# Mutations in a minibinder against a DUF4468 protein

Our target is a DUF4468 domain-containing protein from Bacteroidota.

Target sequence: MKSIPLVALILLSSGLFAQDLAELDRRNGFKDLKLGTPIDSVQGAVFKKEIKEKNEFPAKLYEVENDAYKTIGEVRVKKIEVKTYKDKVYEIIVITQKDIRLMKGMEKSFGKPAYMTPTDSYNWNTKTLSLTFRDHSKNELRLTYRCYPLLQQMRLDKGKKIDDIAADF

Starting binder sequence: DEELSEEEEKEQKEKLRELLEDLYDMLNMDESKEDKLEQARDIVERAKGLKGKFKKKFEKFAKEMEELVEQ

Predicted structure:
């Protein structure tokens, strides 16, 4: 798929507000829970299971139990999960109660999102990370931060393993 | 064409979501055209596991994207 222009089309269908991509890059995560950091530095992280990112790359799922993350303003946080690759956080998932004030707060912080119709989600994207907002369940909302450099590293590591195999023939 | 159970439909819907989210992330990553092409090939390969209406939804989306790139 050679699909650069679709981003422009999606943005046009979402309405026009300036995103504050610099602020999203500066924050680089949820409160002091940052993308790219070692899992050992995440206080309250409890290992849950091994997973496979994109059905291919070994990763680990943790739940984060930390009183510092119980709310976003007055909005209750129900669960925080993180995914790690080689022990670094590449994805932060925040599940909250449903509250219309959450989107208003995010727009104030980062500007208007791009709406992605096929997934019914709202997105802020920089060159180094994404933040996605969508329904999680009937009464819950889901925020997902993803670390582009670590996702890129997964592909680089796979390519090196293939190169090593090829070199031994 | 295929009849799917409620569980299979839920799995297929989530697989479609993951594929489309990956595609959107790829479009926004600061990477070379070559790296984005490799990701696109991976996404298309994973999409072969989609069935019925979900496969058609992905194919329609992909075709629209190809037409936009070629303009």
């Amino acid at each position: 798929m050679k699909s650069i222009p679709l981003v422009a089309l999606i943005l046009l269908s979402s309405g026009l507000f300036a995103q504050d991509l610099a602020e999203l890059d500066r924050r680089n995560g949820f409160k002091d829970l940052k993308l790219g950091t070692p899992i050992d530095s995440v206080q309250g992280a409890v290992f849950k299971k091994e997973i496979k990112e994109k059905n291919e790359f070994p990763a680990k799922l943790y739940e984060v139990e930390n009183d510092a993350y119980k709310t976003i303003g007055e909005v209750r946080v129900k669960k925080i999960e993180v995914k790690t690759y080689k022990d670094k956080v590449y994805e932060i998932i925040v599940i909250t109660q449903k509250d219309i004030r959450l989107m208003k707060g995010m727009e104030k912080s980062f500007g208007k999102p791009a709406y992605m119709t096929p997934t019914d989600s709202y997105n802020w994207n920089t060159k180094t990370l994404s933040l996605t907002f969508r329904d999680h369940s009937k009464n819950e909302l889901r925020l997902t931060y993803r670390c582009y450099p670590l996702l890129q590293q997964m592909r680089l590591d796979k390519g090196k393993k293939i190169d090593d195999i090829a070199a031994d023939f | 064409d295929e009849e799917l159970s409620e569980e299979e439909e839920k799995e297929q819907k989530e697989k479609l979501r993951e594929l489309l989210e990956d595609l959107y992330d790829m479009l926004n990553m600061d990477e070379s055209k070559e790296d984005k092409l490799e990701q696109a090939r991976d996404i298309v390969e994973r999409a072969k596991g989609l069935k019925g209406k979900f496969k058609k939804k992905f194919e329609k989306f992909a075709k629209e994207m190809e037409e936009l790139v070629e303009q």

Every structure and outcome here is a computed prediction, plausible but untested by experiment.

## Y24I

We begin in the binder's first helix, with isoleucine replacing Y24, which rests against target M116, N123 and N125. The mutant is predicted to bind about as well as the starting design, which remains the current lead. The binder shifts and I24 reaches only M116, so the asparagine contacts seem dispensable.

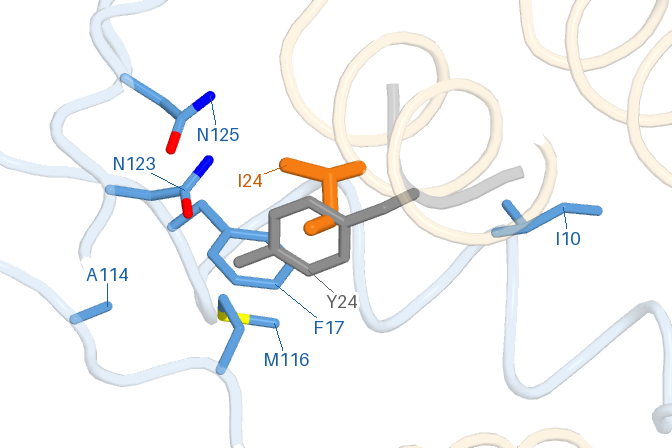
Y24I near target M116, N123 and N125, with the old side chain gray, the new one orange and target residues blue. Only one of the repeated predictions is pictured each time, with dashes for its possible hydrogen bonds; the text goes by what most predictions agree on, which may be fewer bonds.

## Y24F + L68V

Now Y24 loses just its hydroxyl, while L68, which grazes target P5 from the third helix, becomes valine. Expected affinity hardly moves. In an altered pose, F24 keeps the tyrosine's partners and V68 meets target L12. The ring alone appears sufficient for that packing.

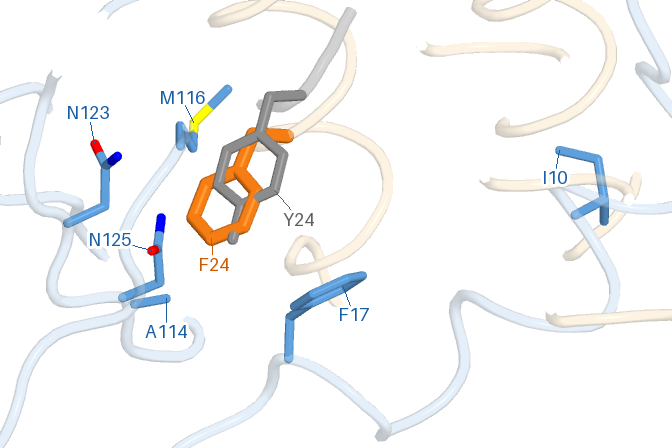
Y24F beside target M116, N123 and N125.

## E21Y + K36Y

This mutant puts tyrosines at E21, which forms a salt bridge from the first helix to target R134, and K36, a second-helix residue without a lasting target partner. The pair is expected to reduce affinity sharply. The binder cannot be placed reliably, so its new contacts are unknown. Trading a salt bridge for a bulky ring could be responsible, but we cannot separate the mutations.

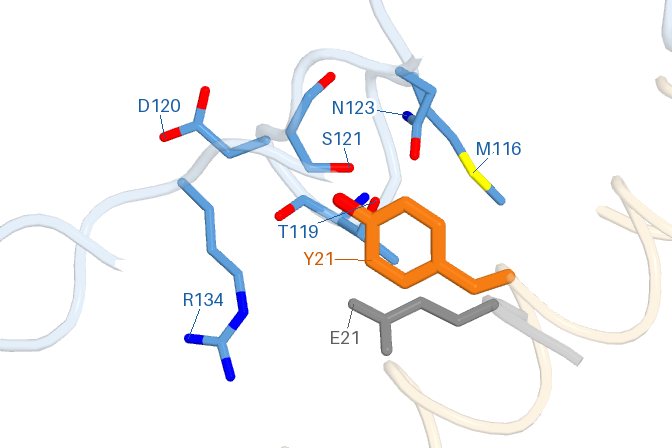
E21Y, overlaid on the earlier design's pose, near target T119, N123 and R134.

## E45K

Here we reverse the charge of E45, in the second helix, which has no stable contact with the target. Predicted binding stays about level. Although the binder repositions, the lysine finds no partner either, which probably explains the indifference.

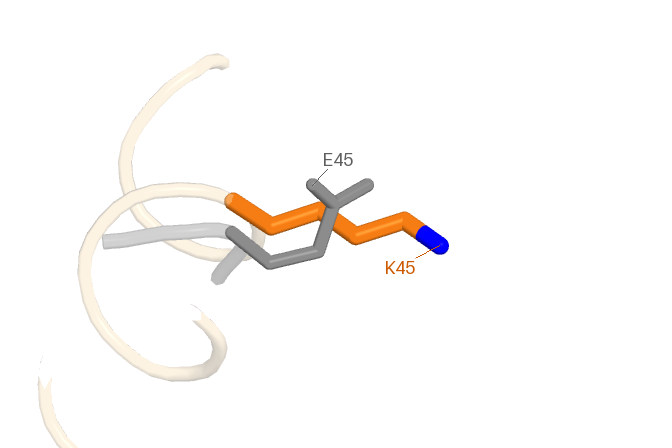
E45K, with no target residue near enough to show.

## R17D

R17, in the first helix, hydrogen-bonds to the backbone of target T119 and lies against both T119 and the similarly positive R134. With aspartate there, the mutant is predicted to bind much as before. D17 forms a salt bridge to R134, while a change of pose brings binder K13 near that same arginine. The new attraction may offset the lost hydrogen bond and the fresh repulsion.

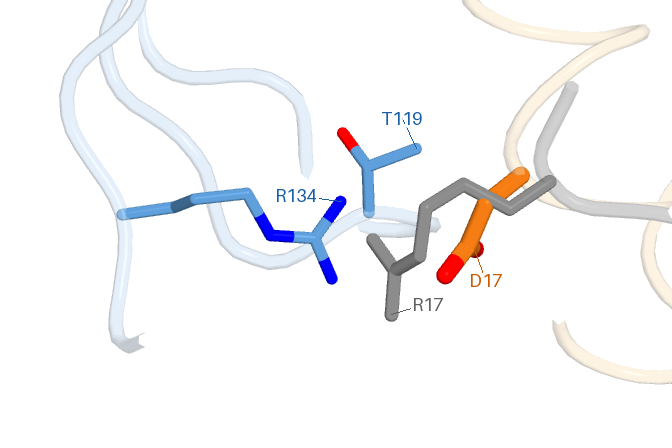
R17D with target T119 and R134.

## V69W

Near the end of the third helix, tryptophan replaces V69, which only brushes target P5. This is expected to leave affinity essentially unchanged. The binder resettles with W69 against target L12 and L16, and binder M29 leaves target Q152, perhaps exchanging one patch of packing for another.

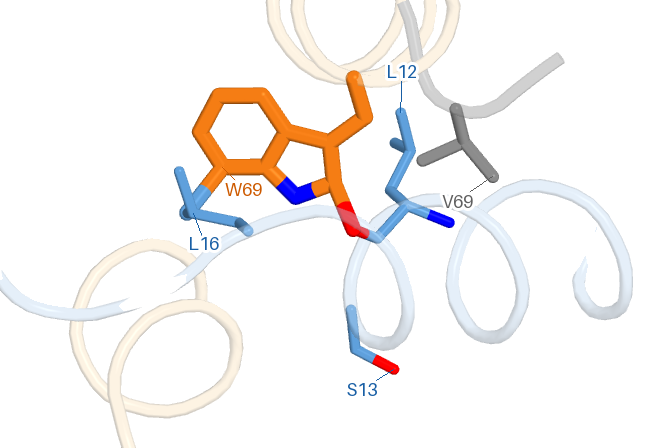
V69W near target L12, S13 and L16, with the old binder superimposed on the new pose.

## D25Y

D25, in the first helix, makes a salt bridge with target R146 and both hydrogen-bonds to and leans on target Y148. A tyrosine here is predicted to bind worse. No dependable pose emerges, but a large neutral ring presumably cannot stand in for a compact carboxylate that serves both partners.

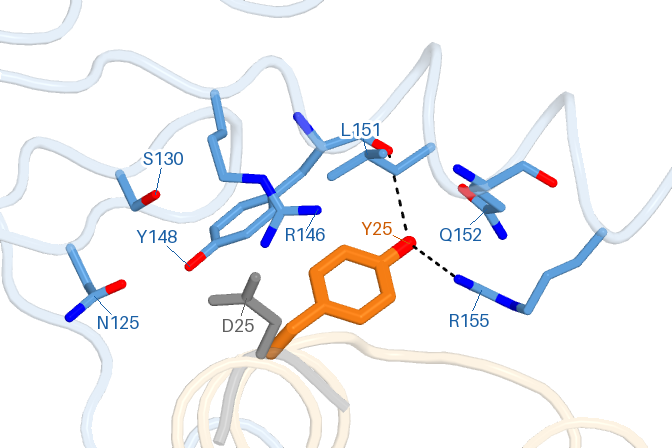
D25Y among target S130, R146 and Y148.

## V69I

We return to V69 and its glancing contact with target P5, this time with isoleucine. Predicted affinity is similar, so the starting design is still the current lead. In a shifted pose, I69 touches target L9, S13 and L16, binder N28 and F58 reach target F17 and M1, and binder E31 loses its hydrogen bond to target Q152. As with tryptophan, extra packing on the target's N-terminal stretch seems to buy little.

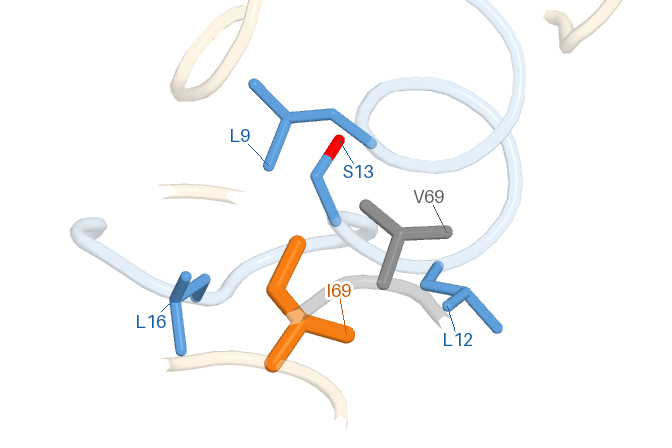
V69I near target L9, S13 and L16, with the old binder overlaid on the new pose.

## N28H + D35E

Histidine replaces N28, which sits against target N125 and Y148 at the end of the first helix. Glutamate replaces D35, which has no regular partner in its second-helix position. Together they are expected to enhance affinity, and this mutant becomes the current lead.

The pose changes, and H28 keeps the old contacts while adding target A18. E35 remains unengaged, and binder E31 stops packing against target Q152. The broader ring may fit better, or glutamate may favor the helix more than aspartate does, but neither mutation can take the credit alone.

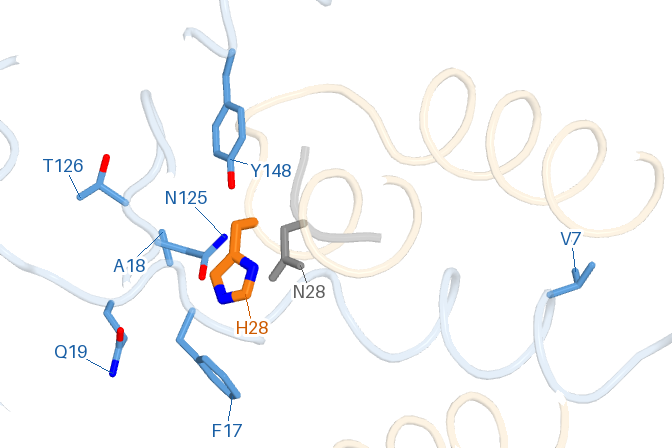
N28H beside target A18, N125 and Y148.

## A47G

Next we remove the methyl group of A47, a second-helix residue with no persistent target contact. The mutant is predicted to bind far better and takes over as the current lead, carrying N28H + D35E along. The binder sits differently, yet G47 has no steady partner either. The contacts do not explain this gain, and glycine ordinarily destabilizes a helix.

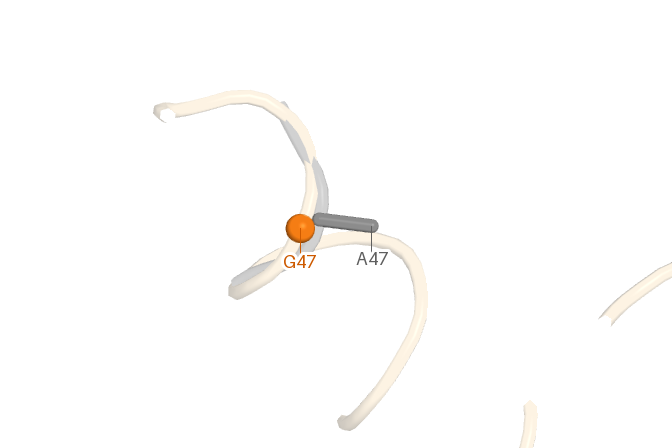
A47G, with the old binder placed on the new pose and no target residue within drawing range.

## L27E + L68V

In the current lead, L27 in the first helix touches target L11, and L68 touches target V7 and L11. Changing them to glutamate and valine is expected to reduce affinity greatly. Neither new residue holds on to the target, and as the binder moves, its M29 loses target Q152 and its F61 loses target M116. A charge in a greasy patch is a plausible cause, since L68V is tolerated alongside Y24F, but that comparison involves a different lead.

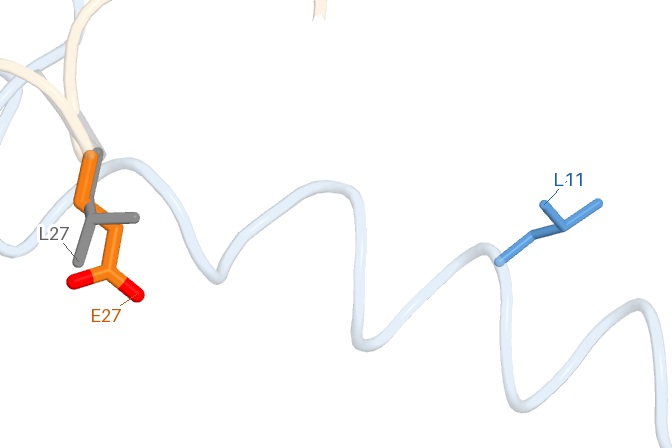
L27E next to target L11.

## R46M

R46 lies against target K54 from the second helix, and here it becomes methionine. We see no real change in predicted affinity. M46 keeps the contact, and binder D22 also packs against K54. A long side chain apparently does this job with or without a charge.

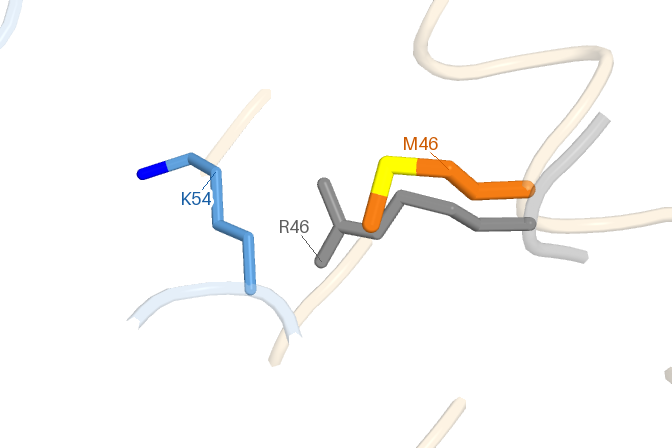
R46M alongside target K54.

## L20E + F61D

Now acids replace two hydrophobic residues: L20 in the first helix, which covers target P118 and T119, and F61 in the third, which meets target V7, M116 and P118. The mutant is predicted to bind about as well as the current lead. E20 retains P118, D61 only skims it, and binder E21 regains a salt bridge to target R134. That bridge may compensate for the lost packing.

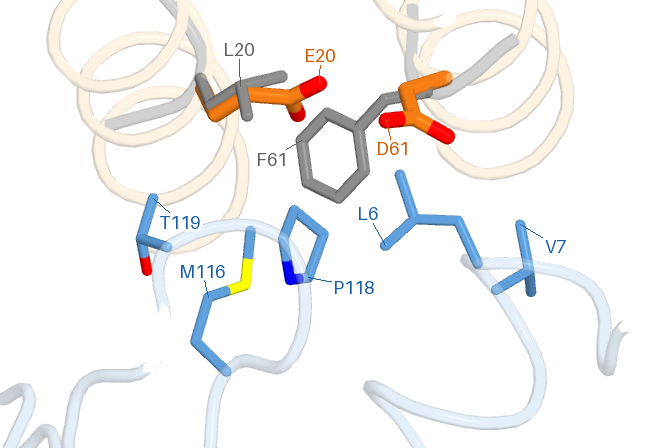
L20E + F61D around target V7, M116, P118 and T119.

## D22E

This mutation lengthens D22, a first-helix acid that pairs with target K54 but also sits near the negative target E53. Expected affinity holds steady. E22 packs against K54 without the salt bridge or the close approach to E53, and binder E31 again leans on target Q152. Losing an attraction and a repulsion together may roughly balance out.

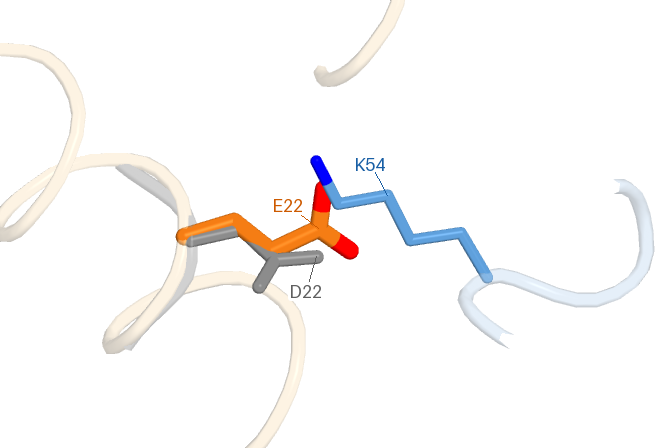
D22E near target K54.

## R17Q + E64W

Glutamine replaces R17, with its contacts to target T119 and R134, and tryptophan replaces E64, which touches target P5 from the third helix. This mutant is predicted to bind far worse.

Q17 preserves the hydrogen bond and packing, whereas W64 finds no stable partner. The pose moves, separating binder M29, D30 and F61 from target Q152, K127 and M116, respectively. Binder E21 gains a bridge to R134, but binder D42 approaches the like-charged target E56. Suspicion falls on the tryptophan, though it is not tested alone.

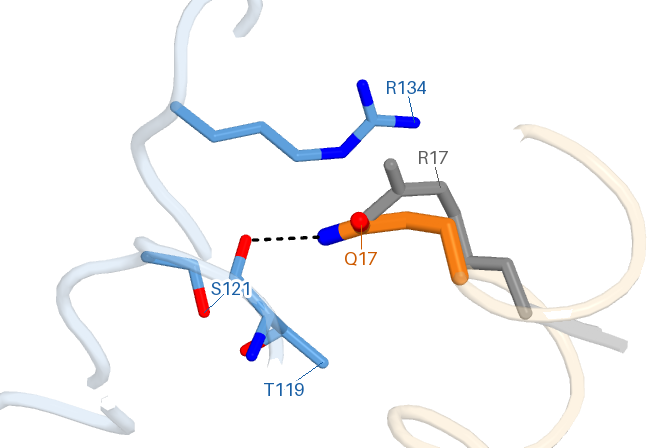
R17Q with target T119, S121 and R134.

## E31I + Q39F

E31, in the loop after the first helix, hydrogen-bonds to target Q152 and forms a salt bridge with target R155. Q39, in the second helix, touches and hydrogen-bonds to R155. Making both hydrophobic has little effect on predicted binding. I31 and F39 rest on Q152 and R155, while binder E35 bonds to Q152 and binder E38 and D42 pair with R155. Neighboring acids seem able to take over the polar work.

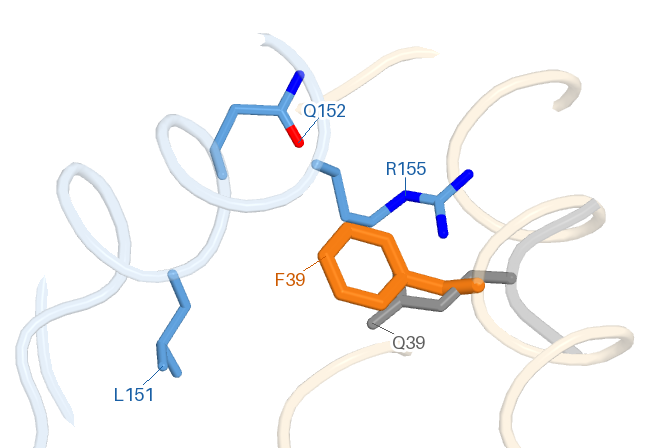
Q39F beside target L151, Q152 and R155.

## H28N + E31I

Here H28, lying against target N125 and Y148, reverts to asparagine, and isoleucine again replaces E31, the partner of target Q152 and R155. Affinity is expected to stay comparable. N28 keeps the same neighbors and I31 touches Q152. Binder Q39 loses its hydrogen bond to R155, but binder D42 bridges to that arginine and D22 packs against target K54, possibly making up the difference. Histidine does not appear essential in this setting.

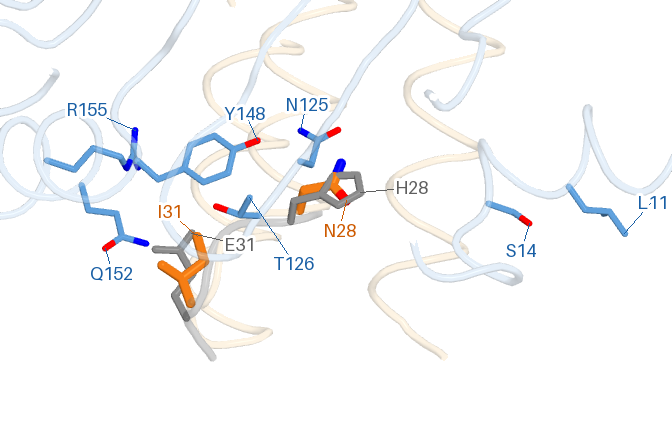
H28N + E31I near target N125, Y148, Q152 and R155.

## E38S

Serine now replaces E38, a second-helix residue with no consistent target contact in the current lead. The mutation is expected to enhance affinity, and we carry it forward. S38 hydrogen-bonds to target R155, and binder E35 and D42 both form salt bridges with it. Binder E31 and Q39 give up their polar links to R155, with E31 now packing against target Q152. The small hydroxyl side chain probably lets the arginine settle among better-placed partners.

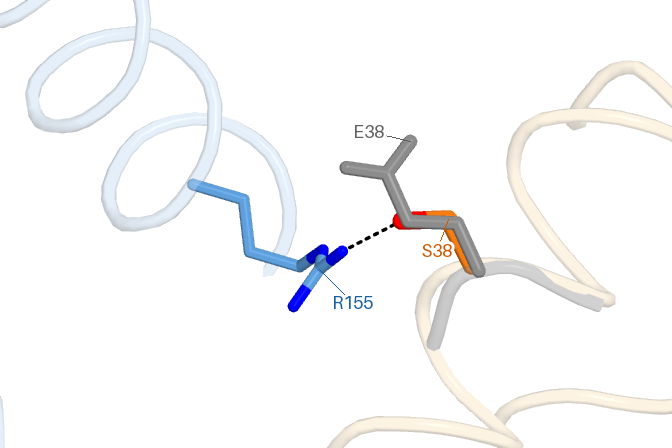
E38S next to target R155.

## N28H + D35E + E38S + A47G

That last mutant is the best design overall, and it is predicted to bind far better than the starting binder.

Final sequence: DEELSEEEEKEQKEKLRELLEDLYDMLHMDESKEEKLSQARDIVERGKGLKGKFKKKFEKFAKEMEELVEQ

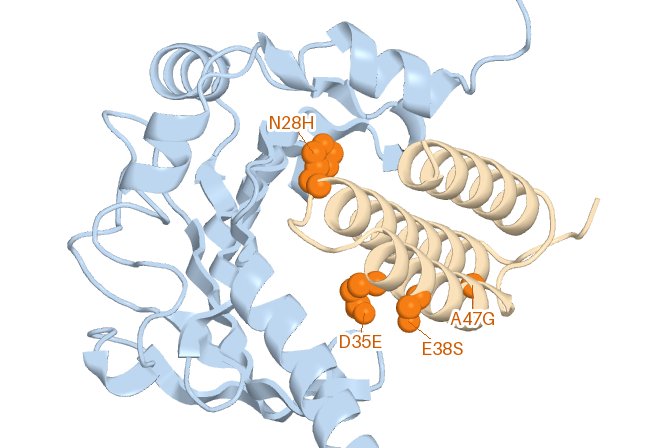
The whole final complex, with the target pale blue, the binder pale orange and side chains that differ from the start as orange spheres.

So what does this target want? Along the binder's first helix, the predictions favor a compact acid at 25, reaching target S130, R146 and Y148. Position 24 can be aromatic or aliphatic against target M116, and histidine or asparagine at 28 fits against target N125 and Y148. In the loop, M29 covers target Y148, L151 and Q152 and D30 meets target K127, although neither is varied here.

On the second helix, the predictions favor surrounding target R155 with a small hydrogen-bonding serine at 38 and acids at 35 and 42. They also strongly favor glycine at 47, for reasons the contacts leave open. Other sites are more forgiving: binder position 17 takes either charge, 22 either acid, and 46 arginine or methionine, while 20 and 61 tolerate acids together beside target P118.

The predictions argue against tyrosine at 25 and, more strongly, against E21Y + K36Y, L27E + L68V and R17Q + E64W, each judged as a pair. They give no reward for extra bulk at 69, so added hydrophobic contact does not by itself improve predicted affinity for this target.